The site on this protein-tyrosine-phosphatase from common carp (Cyprinus carpio) posed a problem of mixed chemistry. Its nonpolar side chains lay among arginines, histidines and an asparagine, so a binder had to cover greasy surface while giving nearby polar groups partners to replace the water they lost. The starting design was a 78-residue minibinder.

Target sequence: GKYRKSGPAFTGSASQAHDYRIIKNLHITHVVNATAEISDAFPGVLRYLWLRLSDDAQQDLRQALPEASRFIAEALRGAPGGRVLVHCSLGRSRSSVLTLGFLMEHRRWSLLHAFRWLKERRACAAPNAGFLQQLSDYEELLFGHRLTSLDDILQQDVRLVLR

Starting binder: MSPSSRDQEPWHVLRRPDDELVLLSFIISRRPASELTPEERERYREEFRRFLEAAAPYLPPESVRDLEEFLEEKYGER

This is the structural model for those sequences.
């Protein structure tokens, strides 16, 4: 085989072996699993928060947003500080919405500021419209009023403009 | 070091000792490479390579080398 080293062990599937290889090399300690369709892969090794979210506008995030934010913040504060993977499948929505919630809550950023910061670092981030509405609701909860127009968010997606 | 255009899902929060929040992002395809179009494979490959360049300063050299091998094994073969 071409890139074969002696003995990668496959105990269930090649996908699980590949995920572990990445996780080990990145020294990930905590995972937020934002999917309903993918189970936690390494629960004896990593600390998981499994949120079972669907990528649809009707998925309720009211409990997930503060729960994910607390989990991420606690992981990063630990001694030594943790490294957190926030993932979903090939979607551009579920992991992004949780990341934005964390940024708003723990950096005290408006939704617009958090979104610009994330898009600059992840150009394809695109929470669905229901998620954006719920982030706007979360902004009001955190700050006492909405700081961000959703129309301003939708106008900021330069990747959609370039298709 | 902060590359100007590193984004992807799933994404990753790296912490630095000086309280700087570092976000590095990448995508892992959940489908085998054999189920991806050549265009999809090249896109995933390039995105992971860019992620690895951004992540390398925070990783041991052996981890960077092993992730480079992973990249070619996952996306460089049919």
């Amino acid at each position: 085989g071409k890139y074969r080293k002696s003995g990668p062990a496959f105990t269930g599937s090649a996908s699980q072996a590949h995920d572990y290889r990445i996780i080990k090399n990145l020294h990930i300690t905590h995972v937020v699993n934002a999917t309903a369709e993918i189970s936690d892969a390494f629960p004896g090794v990593l600390r998981y928060l499994w949120l079972r979210l669907s990528d649809d506008a009707q998925q309720d995030l009211r409990q997930a947003l503060p729960e994910a934010s607390r989990f991420i913040a606690e992981a990063l504060r630990g001694a030594p500080g943790g490294r957190v993977l926030v993932h979903c499948s090939l979607g551009r929505s579920r992991s992004s919405v949780l990341t934005l919630g964390f940024l708003m809550e723990h950096r005290r950023w408006s939704l617009l500021h958090a979104f610009r910061w994330l898009k600059e670092r992840r150009a394809c981030a695109a929470p669905n419209a229901g998620f954006l509405q719920q982030l706007s609701d979360y902004e009001e909860l955190l700050f006492g009023h909405r700081l961000t127009s959703l129309d301003d968010i939708l106008q900021q997606d330069v990747r959609l403009v370039l298709r | 070091m902060s590359p100007s255009s590193r984004d992807q899902e799933p994404w990753h929060v790296l912490r630095r000792p000086d309280d700087e929040l570092v976000l590095l992002s990448f995508i892992i395809s959940r489908r085998p490479a054999s189920e991806l179009t050549p265009e999809e494979r090249e896109r995933y490959r390039e995105e992971f390579r860019r992620f690895l360049e951004a992540a390398a300063p925070y990783l041991p050299p052996e981890s960077v080398r092993d992730l480079e091998e992973f990249l070619e094994e996952k996306y460089g073969e049919r």

In the starting model, the binder's two strands reached target residues including Arg83, Phe102 and Arg121, while its second helix lay along the target stretch from His18 to Leu26. A script chose the mutations and made each on the parent, meaning the best design up to that point. All structures and outcomes here were computed predictions, and none was measured in a laboratory.

## Mutant 1: E42R

The predicted interface of E42R was about as good as the parent's. Neither glutamate nor arginine at this position in the binder's first helix held a steady target contact. The pose shifted, but the reversed charge apparently had no partner to attract or repel.

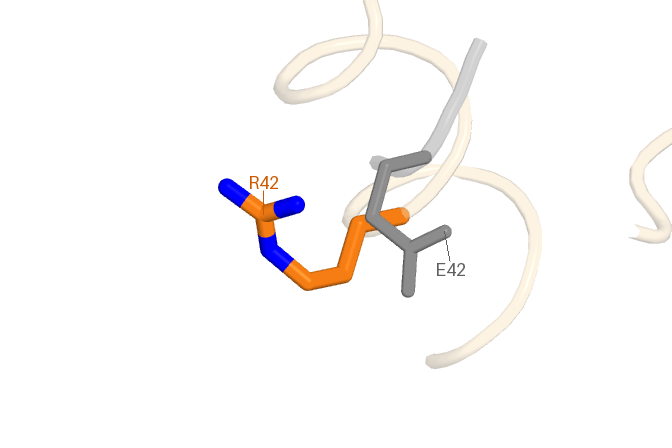
E42R, with the old side chain gray and the new one orange; target residues, blue in these close-ups, are too distant to appear. Here and below, any dashes link polar atoms that lie close in one sampled model; the description keeps to bonds found in a majority of the models.

## Mutant 2: H12D

H12D performed like the parent in the prediction. His12, on the binder's first strand, had only grazed target Val84, and in a shifted pose the aspartate made no lasting contact. Little was given up, and the new charge found no partner.

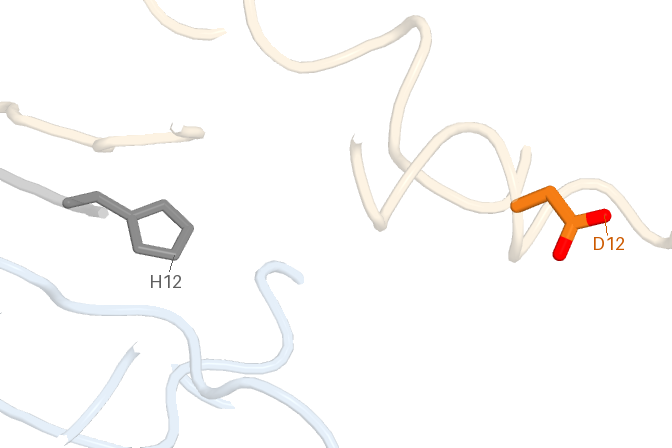
H12D, with the old binder laid onto the new pose and no target residue close enough to draw.

## Mutant 3: Q8H

The computed binding outlook for Q8H was neutral. Gln8, in the loop before the binder's first strand, had brushed target Arg121. Histidine lost that touch as the pose moved, suggesting that it had contributed little.

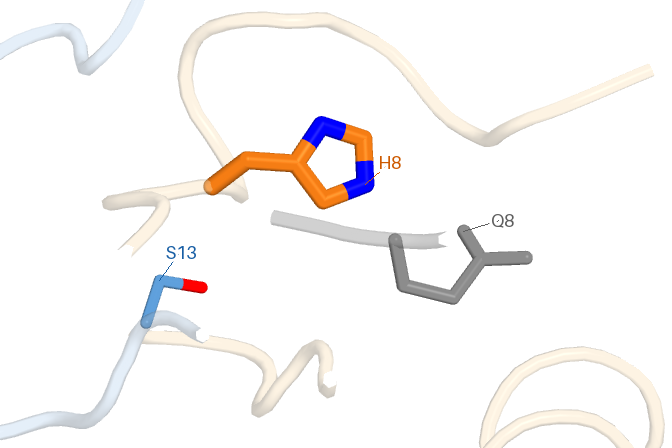
Q8H near target Ser13, with the old binder laid onto the new pose.

## Mutant 4: E73N

The sequence containing E73N was predicted to bind more loosely than the parent. Glu73, on the binder's second helix, had formed a salt bridge with target Arg21. Asparagine, shorter and uncharged, made no steady contact, and the pose shifted. Losing the charge pair was the likeliest cause.

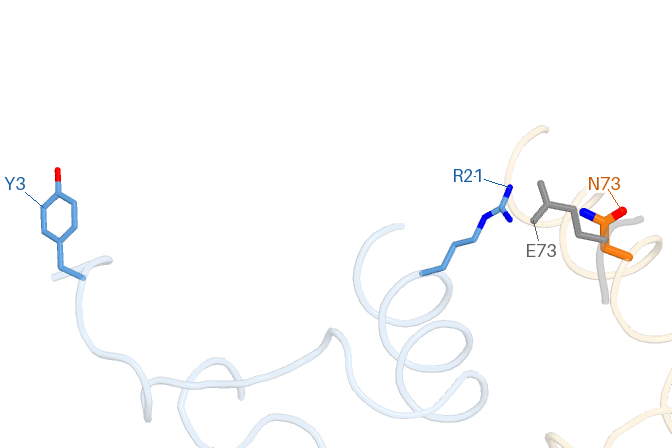
E73N with target Tyr3 and Arg21.

## Mutant 5: P17Q

Relative to the parent, predicted binding improved with P17Q. Neither residue at this position in the binder's first strand had a steady target contact. The pose shifted, however, and binder Glu9 gained packing on target Cys88, while binder Trp11 settled against target Asp19 and Leu85. Proline restricts the backbone and lacks an amide hydrogen, so removing it may have let the strand lie more favorably. P17Q was carried forward.

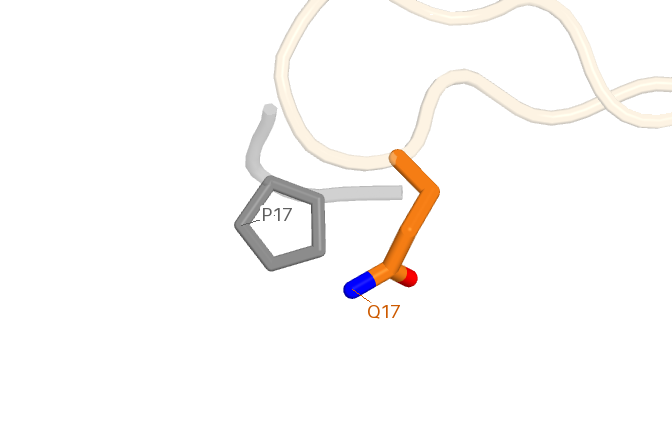
P17Q, with no target residue close enough to draw.

## Mutant 6: H12I

The modelled interface of H12I was better than the parent's. In the parent's new pose, binder His12 had shared a backbone hydrogen bond with target Val86, packed against Ser95 and hydrogen-bonded to Ser96. Isoleucine only skimmed target Val84 and Leu85. Elsewhere, binder Arg30 gained a hydrogen bond to target Ser15, and binder Glu47 lost a salt bridge with target Arg122.

These contacts did not explain the gain. Isoleucine favors strands and suits nonpolar neighbors, which may have helped where aspartate had not, although aspartate was tried on a different parent. H12I was kept alongside P17Q.

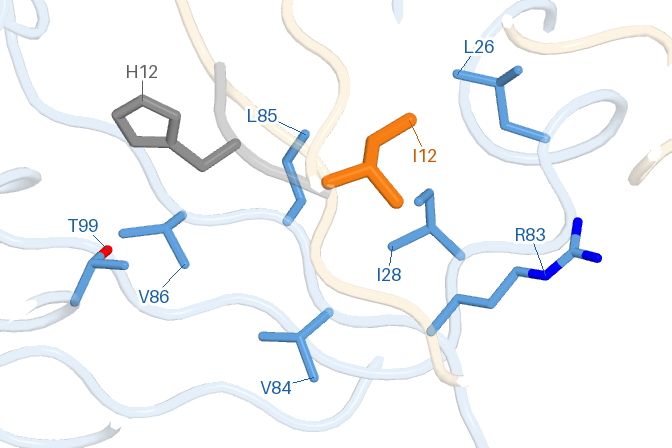
H12I among target residues including Val84, Leu85, Val86 and Thr99.

## Mutant 7: W11Y

W11Y matched the parent's predicted performance. On the binder's first strand, Trp11 had lightly touched target Leu85, Val86 and Arg122, whereas tyrosine packed against Leu85 and His87. The smaller ring seemed an adequate substitute. Binder Ser63 also lost its hydrogen bond to the backbone of target Asn25, with no evident net cost.

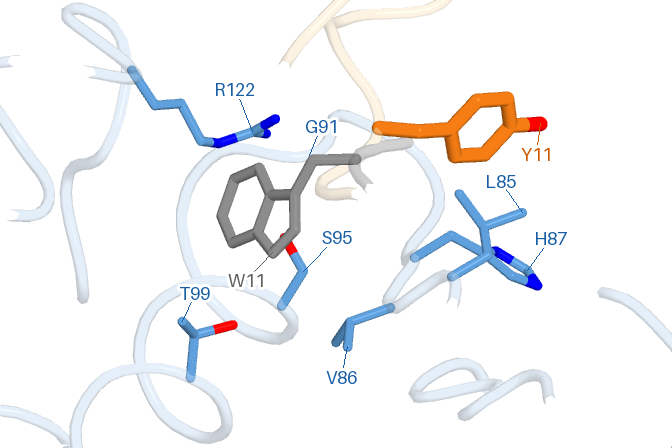
W11Y with target residues including Leu85, Val86, His87 and Arg122.

## Mutant 8: L67Y

The predicted outlook for L67Y was strongly negative. Leu67, on the binder's second helix, had rested against target Ile22 and Asn25. Tyrosine kept that packing, added Leu26, and hydrogen-bonded to the backbone of Ile22 and Leu26, while binder Ser63 lost its bond to the Asn25 backbone. The same loss had been tolerated with W11Y, so it was unlikely to be the whole cause. More plausibly, the bulky, polar-tipped ring fitted poorly where the helices met, despite its added contacts.

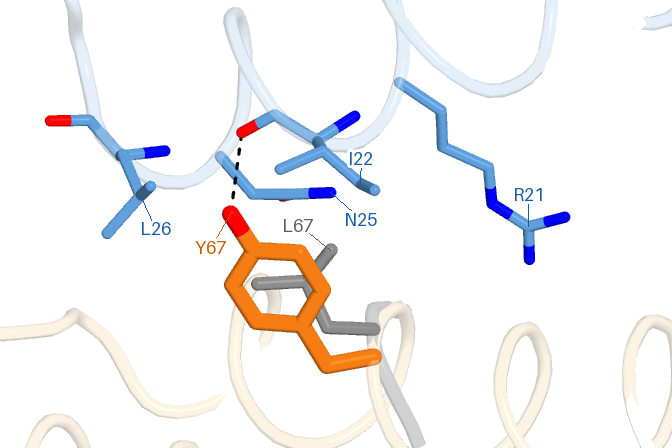
L67Y against target Arg21, Ile22, Asn25 and Leu26.

## Mutant 9: D19E

The binder carrying D19E was expected to bind about as tightly as the parent. Its Asp19 sat in the loop between the strands without a steady target contact. Glutamate carried the same charge slightly farther out and still engaged nothing.

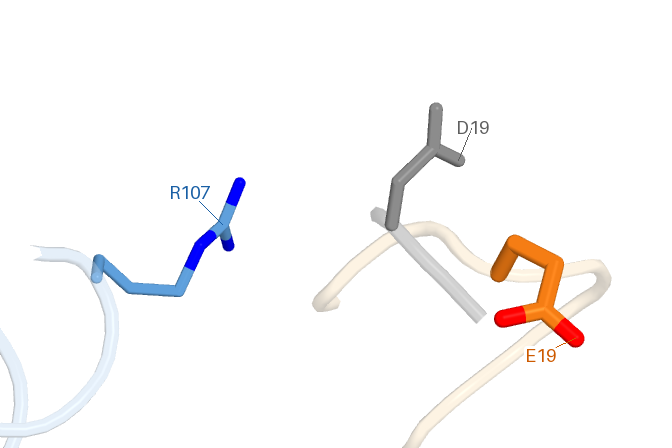
D19E near target Arg107.

## Mutant 10: S63E

Compared with the parent, predicted binding deteriorated sharply with S63E. Ser63, early in the binder's second helix, had packed against target Asn25 and hydrogen-bonded to both its side chain and its backbone. Glutamate still touched Asn25 but traded those bonds for packing and a hydrogen bond with target His27. Binder Pro60 lost its hold on His27, and binder Arg30 lost its links to target Ser15 and Asp19. The longer side chain probably could not reproduce serine's close fit.

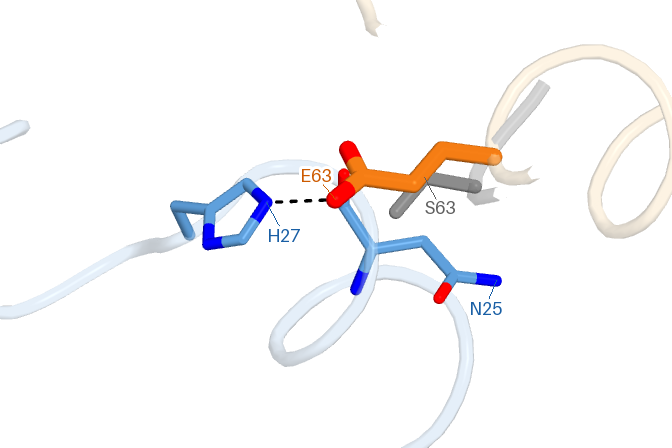
S63E with target Asn25 and His27.

## Mutant 11: S63Q

The computed interface of S63Q was worse than the parent's. Like glutamate, glutamine at this binder position packed against target Asn25 and His27 and hydrogen-bonded to His27, giving up serine's bonds to Asn25. Since a neutral residue also fell short, length was probably the shared problem. Glutamate's larger penalty may have reflected its charge or the additional contacts lost with it.

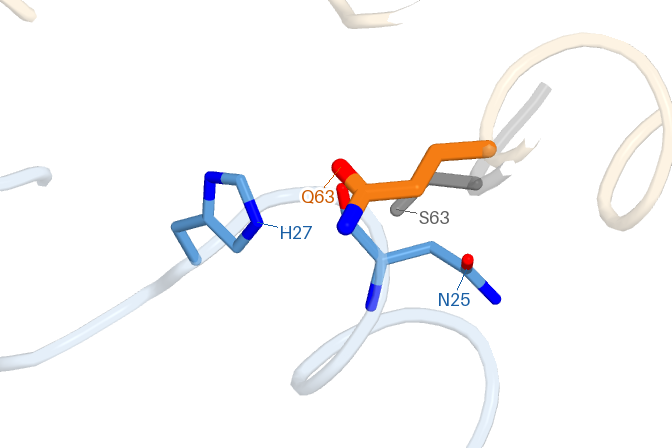
S63Q with target Asn25 and His27.

## Mutant 12: R15F

R15F outperformed the parent in the prediction. Arg15, on the binder's first strand, had only glanced off target Leu76 and Gly81, whereas phenylalanine packed against target Arg83. An aromatic ring can lie along an arginine side chain, and the mutation also removed a positive charge near it, so either effect may have helped.

Farther away, binder Glu9 gained packing on target Gly91 and Arg92, and the backbone of binder Pro10 hydrogen-bonded to target Ser95. The bond from binder Arg30 to target Ser15 disappeared. R15F joined P17Q and H12I in the parent.

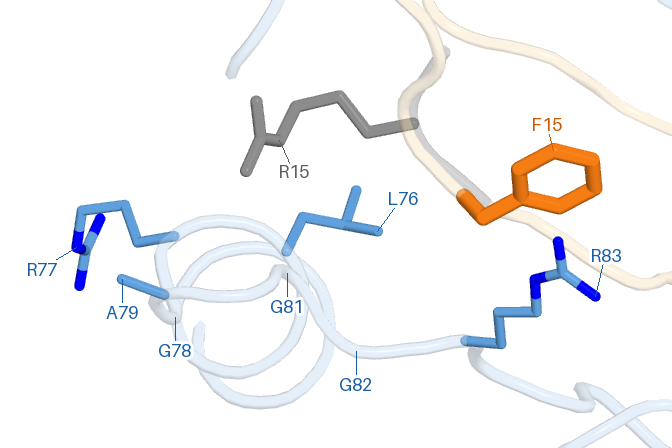
R15F with target residues including Leu76, Gly81 and Arg83.

## Mutant 13: P32Q

The modelled binding outlook was unchanged by P32Q. Neither residue in this binder loop held on to the target, and new packing of binder Ile28 against target Ile22 brought no clear benefit. Replacing a proline was therefore no general recipe for improvement.

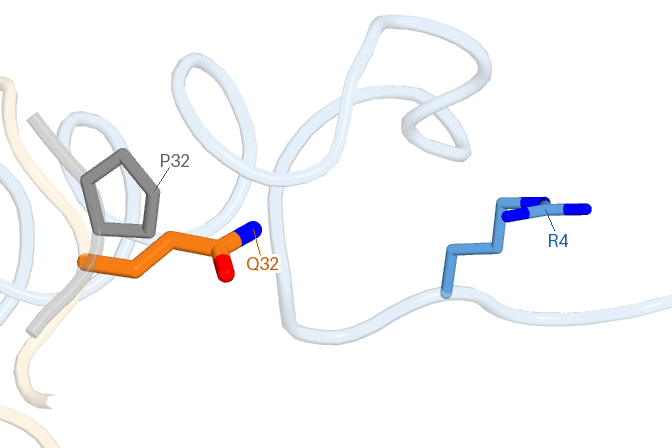
P32Q near target Arg4.

## Mutant 14: L21V

The L21V sequence was predicted to bind with much the same tightness as the parent. On the binder's second strand, leucine had packed against target Trp117, and valine met Phe102 instead, exchanging one aromatic neighbor for another. Binder Glu9 moved from target Gly91 and Arg92 to His87 and Ser89, binder Pro10 lost its bond to target Ser95, and binder Trp11 reached target Ile22. These changes apparently balanced out.

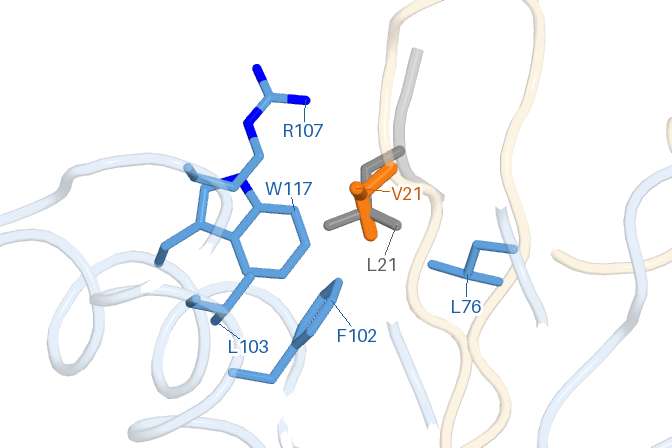
L21V with target residues including Phe102 and Trp117.

## Mutant 15: W11F

Against the parent, predicted binding held steady with W11F. Binder Trp11 had by then been packing against target Asp19, Leu85 and His87, and phenylalanine kept Leu85 and His87. Binder Phe26 and Ile28 gained packing on target Leu85 and Ile22, respectively. Together with W11Y, this suggested that any of these aromatic rings could serve.

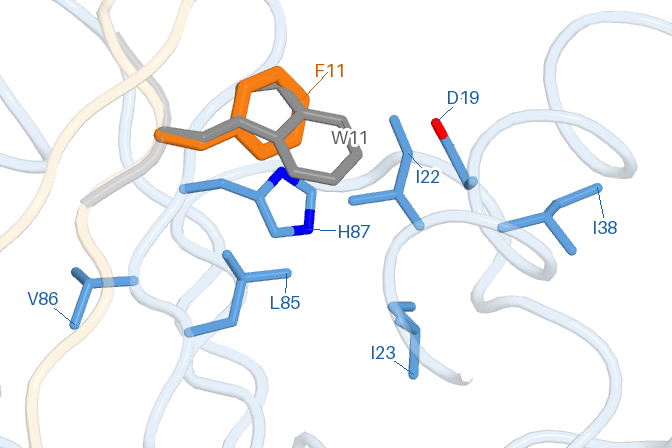
W11F with target residues including Asp19, Leu85 and His87.

## Mutant 16: L23I

The predicted interface of L23I was on a par with the parent's. Isoleucine, on the binder's second strand, kept leucine's packing against target Trp117 and Arg121 and added Leu118. Binder Leu14 also reached target Phe102, and binder Arg30 regained its bond to target Ser15. The patch seemed to accept either isomer, with no reward for the extra contacts.

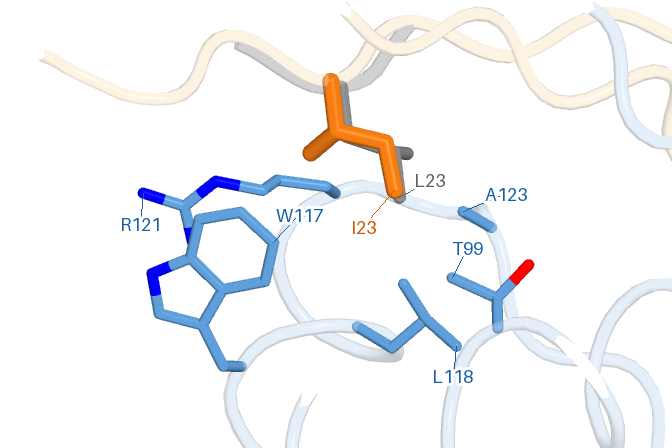
L23I with target residues including Trp117, Leu118 and Arg121.

## Mutant 17: E69A

E69A performed like the parent when modelled. Glu69, on the binder's second helix, had formed a salt bridge with target Arg21 in the starting design, but in this parent it merely brushed that residue, as did alanine. Binder Ile28 and Arg30 picked up contacts with target Ile22 and Ser15, respectively. Arg21 already had binder Asp66 and Glu73 as partners, which probably made this acid dispensable.

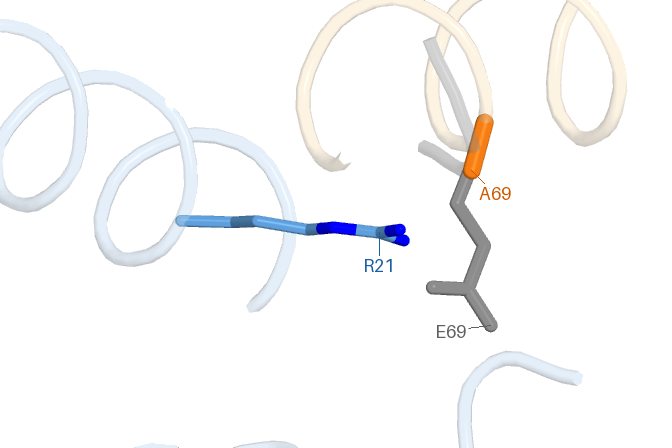
E69A beside target Arg21.

## Mutant 18: P60R

The computed outlook for P60R was neutral. Pro60, in the loop between the binder's helices, had packed against target His27, and arginine did the same. The added charge found no bonding partner, so simple contact appeared sufficient.

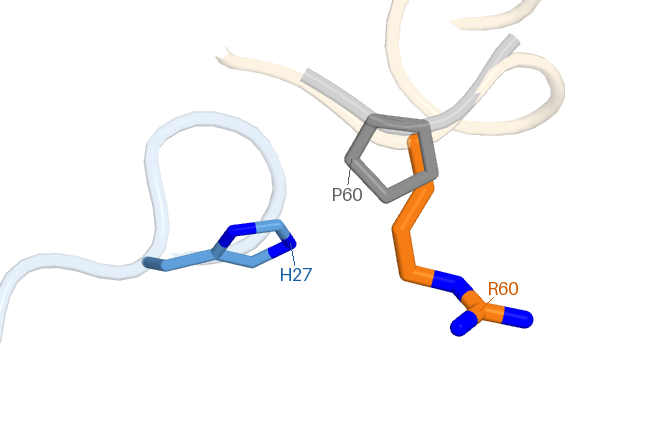
P60R beside target His27.

## The final design and its interface

The best design was H12I/R15F/P17Q, with all its mutations in the first strand. It was predicted to bind far better than the starting design, and its interface was modelled with confidence.

Final binder: MSPSSRDQEPWIVLFRQDDELVLLSFIISRRPASELTPEERERYREEFRRFLEAAAPYLPPESVRDLEEFLEEKYGER

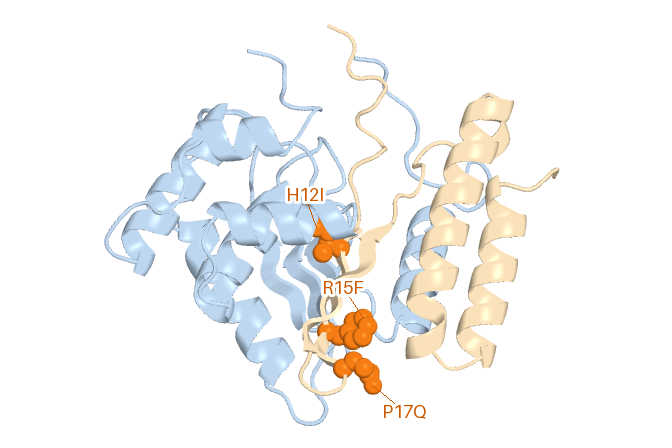
The final complex, with the target pale blue, the binder pale orange and side chains that differ from the start as orange spheres.

The predictions favored a first strand that paired with the target's own. In the final model, binder Ile12 and Leu14 shared backbone hydrogen bonds with target Val86 and Val84, respectively, and Ile12 packed against target Ser95, Thr99 and Ala123. This strand did best with isoleucine at binder position 12, phenylalanine at 15 against target Arg83, and glutamine in place of proline at 17. Each aromatic tried at binder position 11 covered target Leu85 and His87, and the aliphatic swaps at 21 and 23 were tolerated around target Phe102 and Trp117.

The target helix bearing Arg21, Ile22 and Asn25 was more demanding. There the predictions favored a small serine at binder position 63 to hydrogen-bond with Asn25, leucine at 67 against Ile22, and glutamate at 73 to pair with Arg21. Binder Phe26, Asp66 and Phe70 also engaged this helix, though none was varied. The models argued against long side chains at 63, tyrosine at 67 and losing the acid at 73, even where a replacement offered new hydrogen bonds.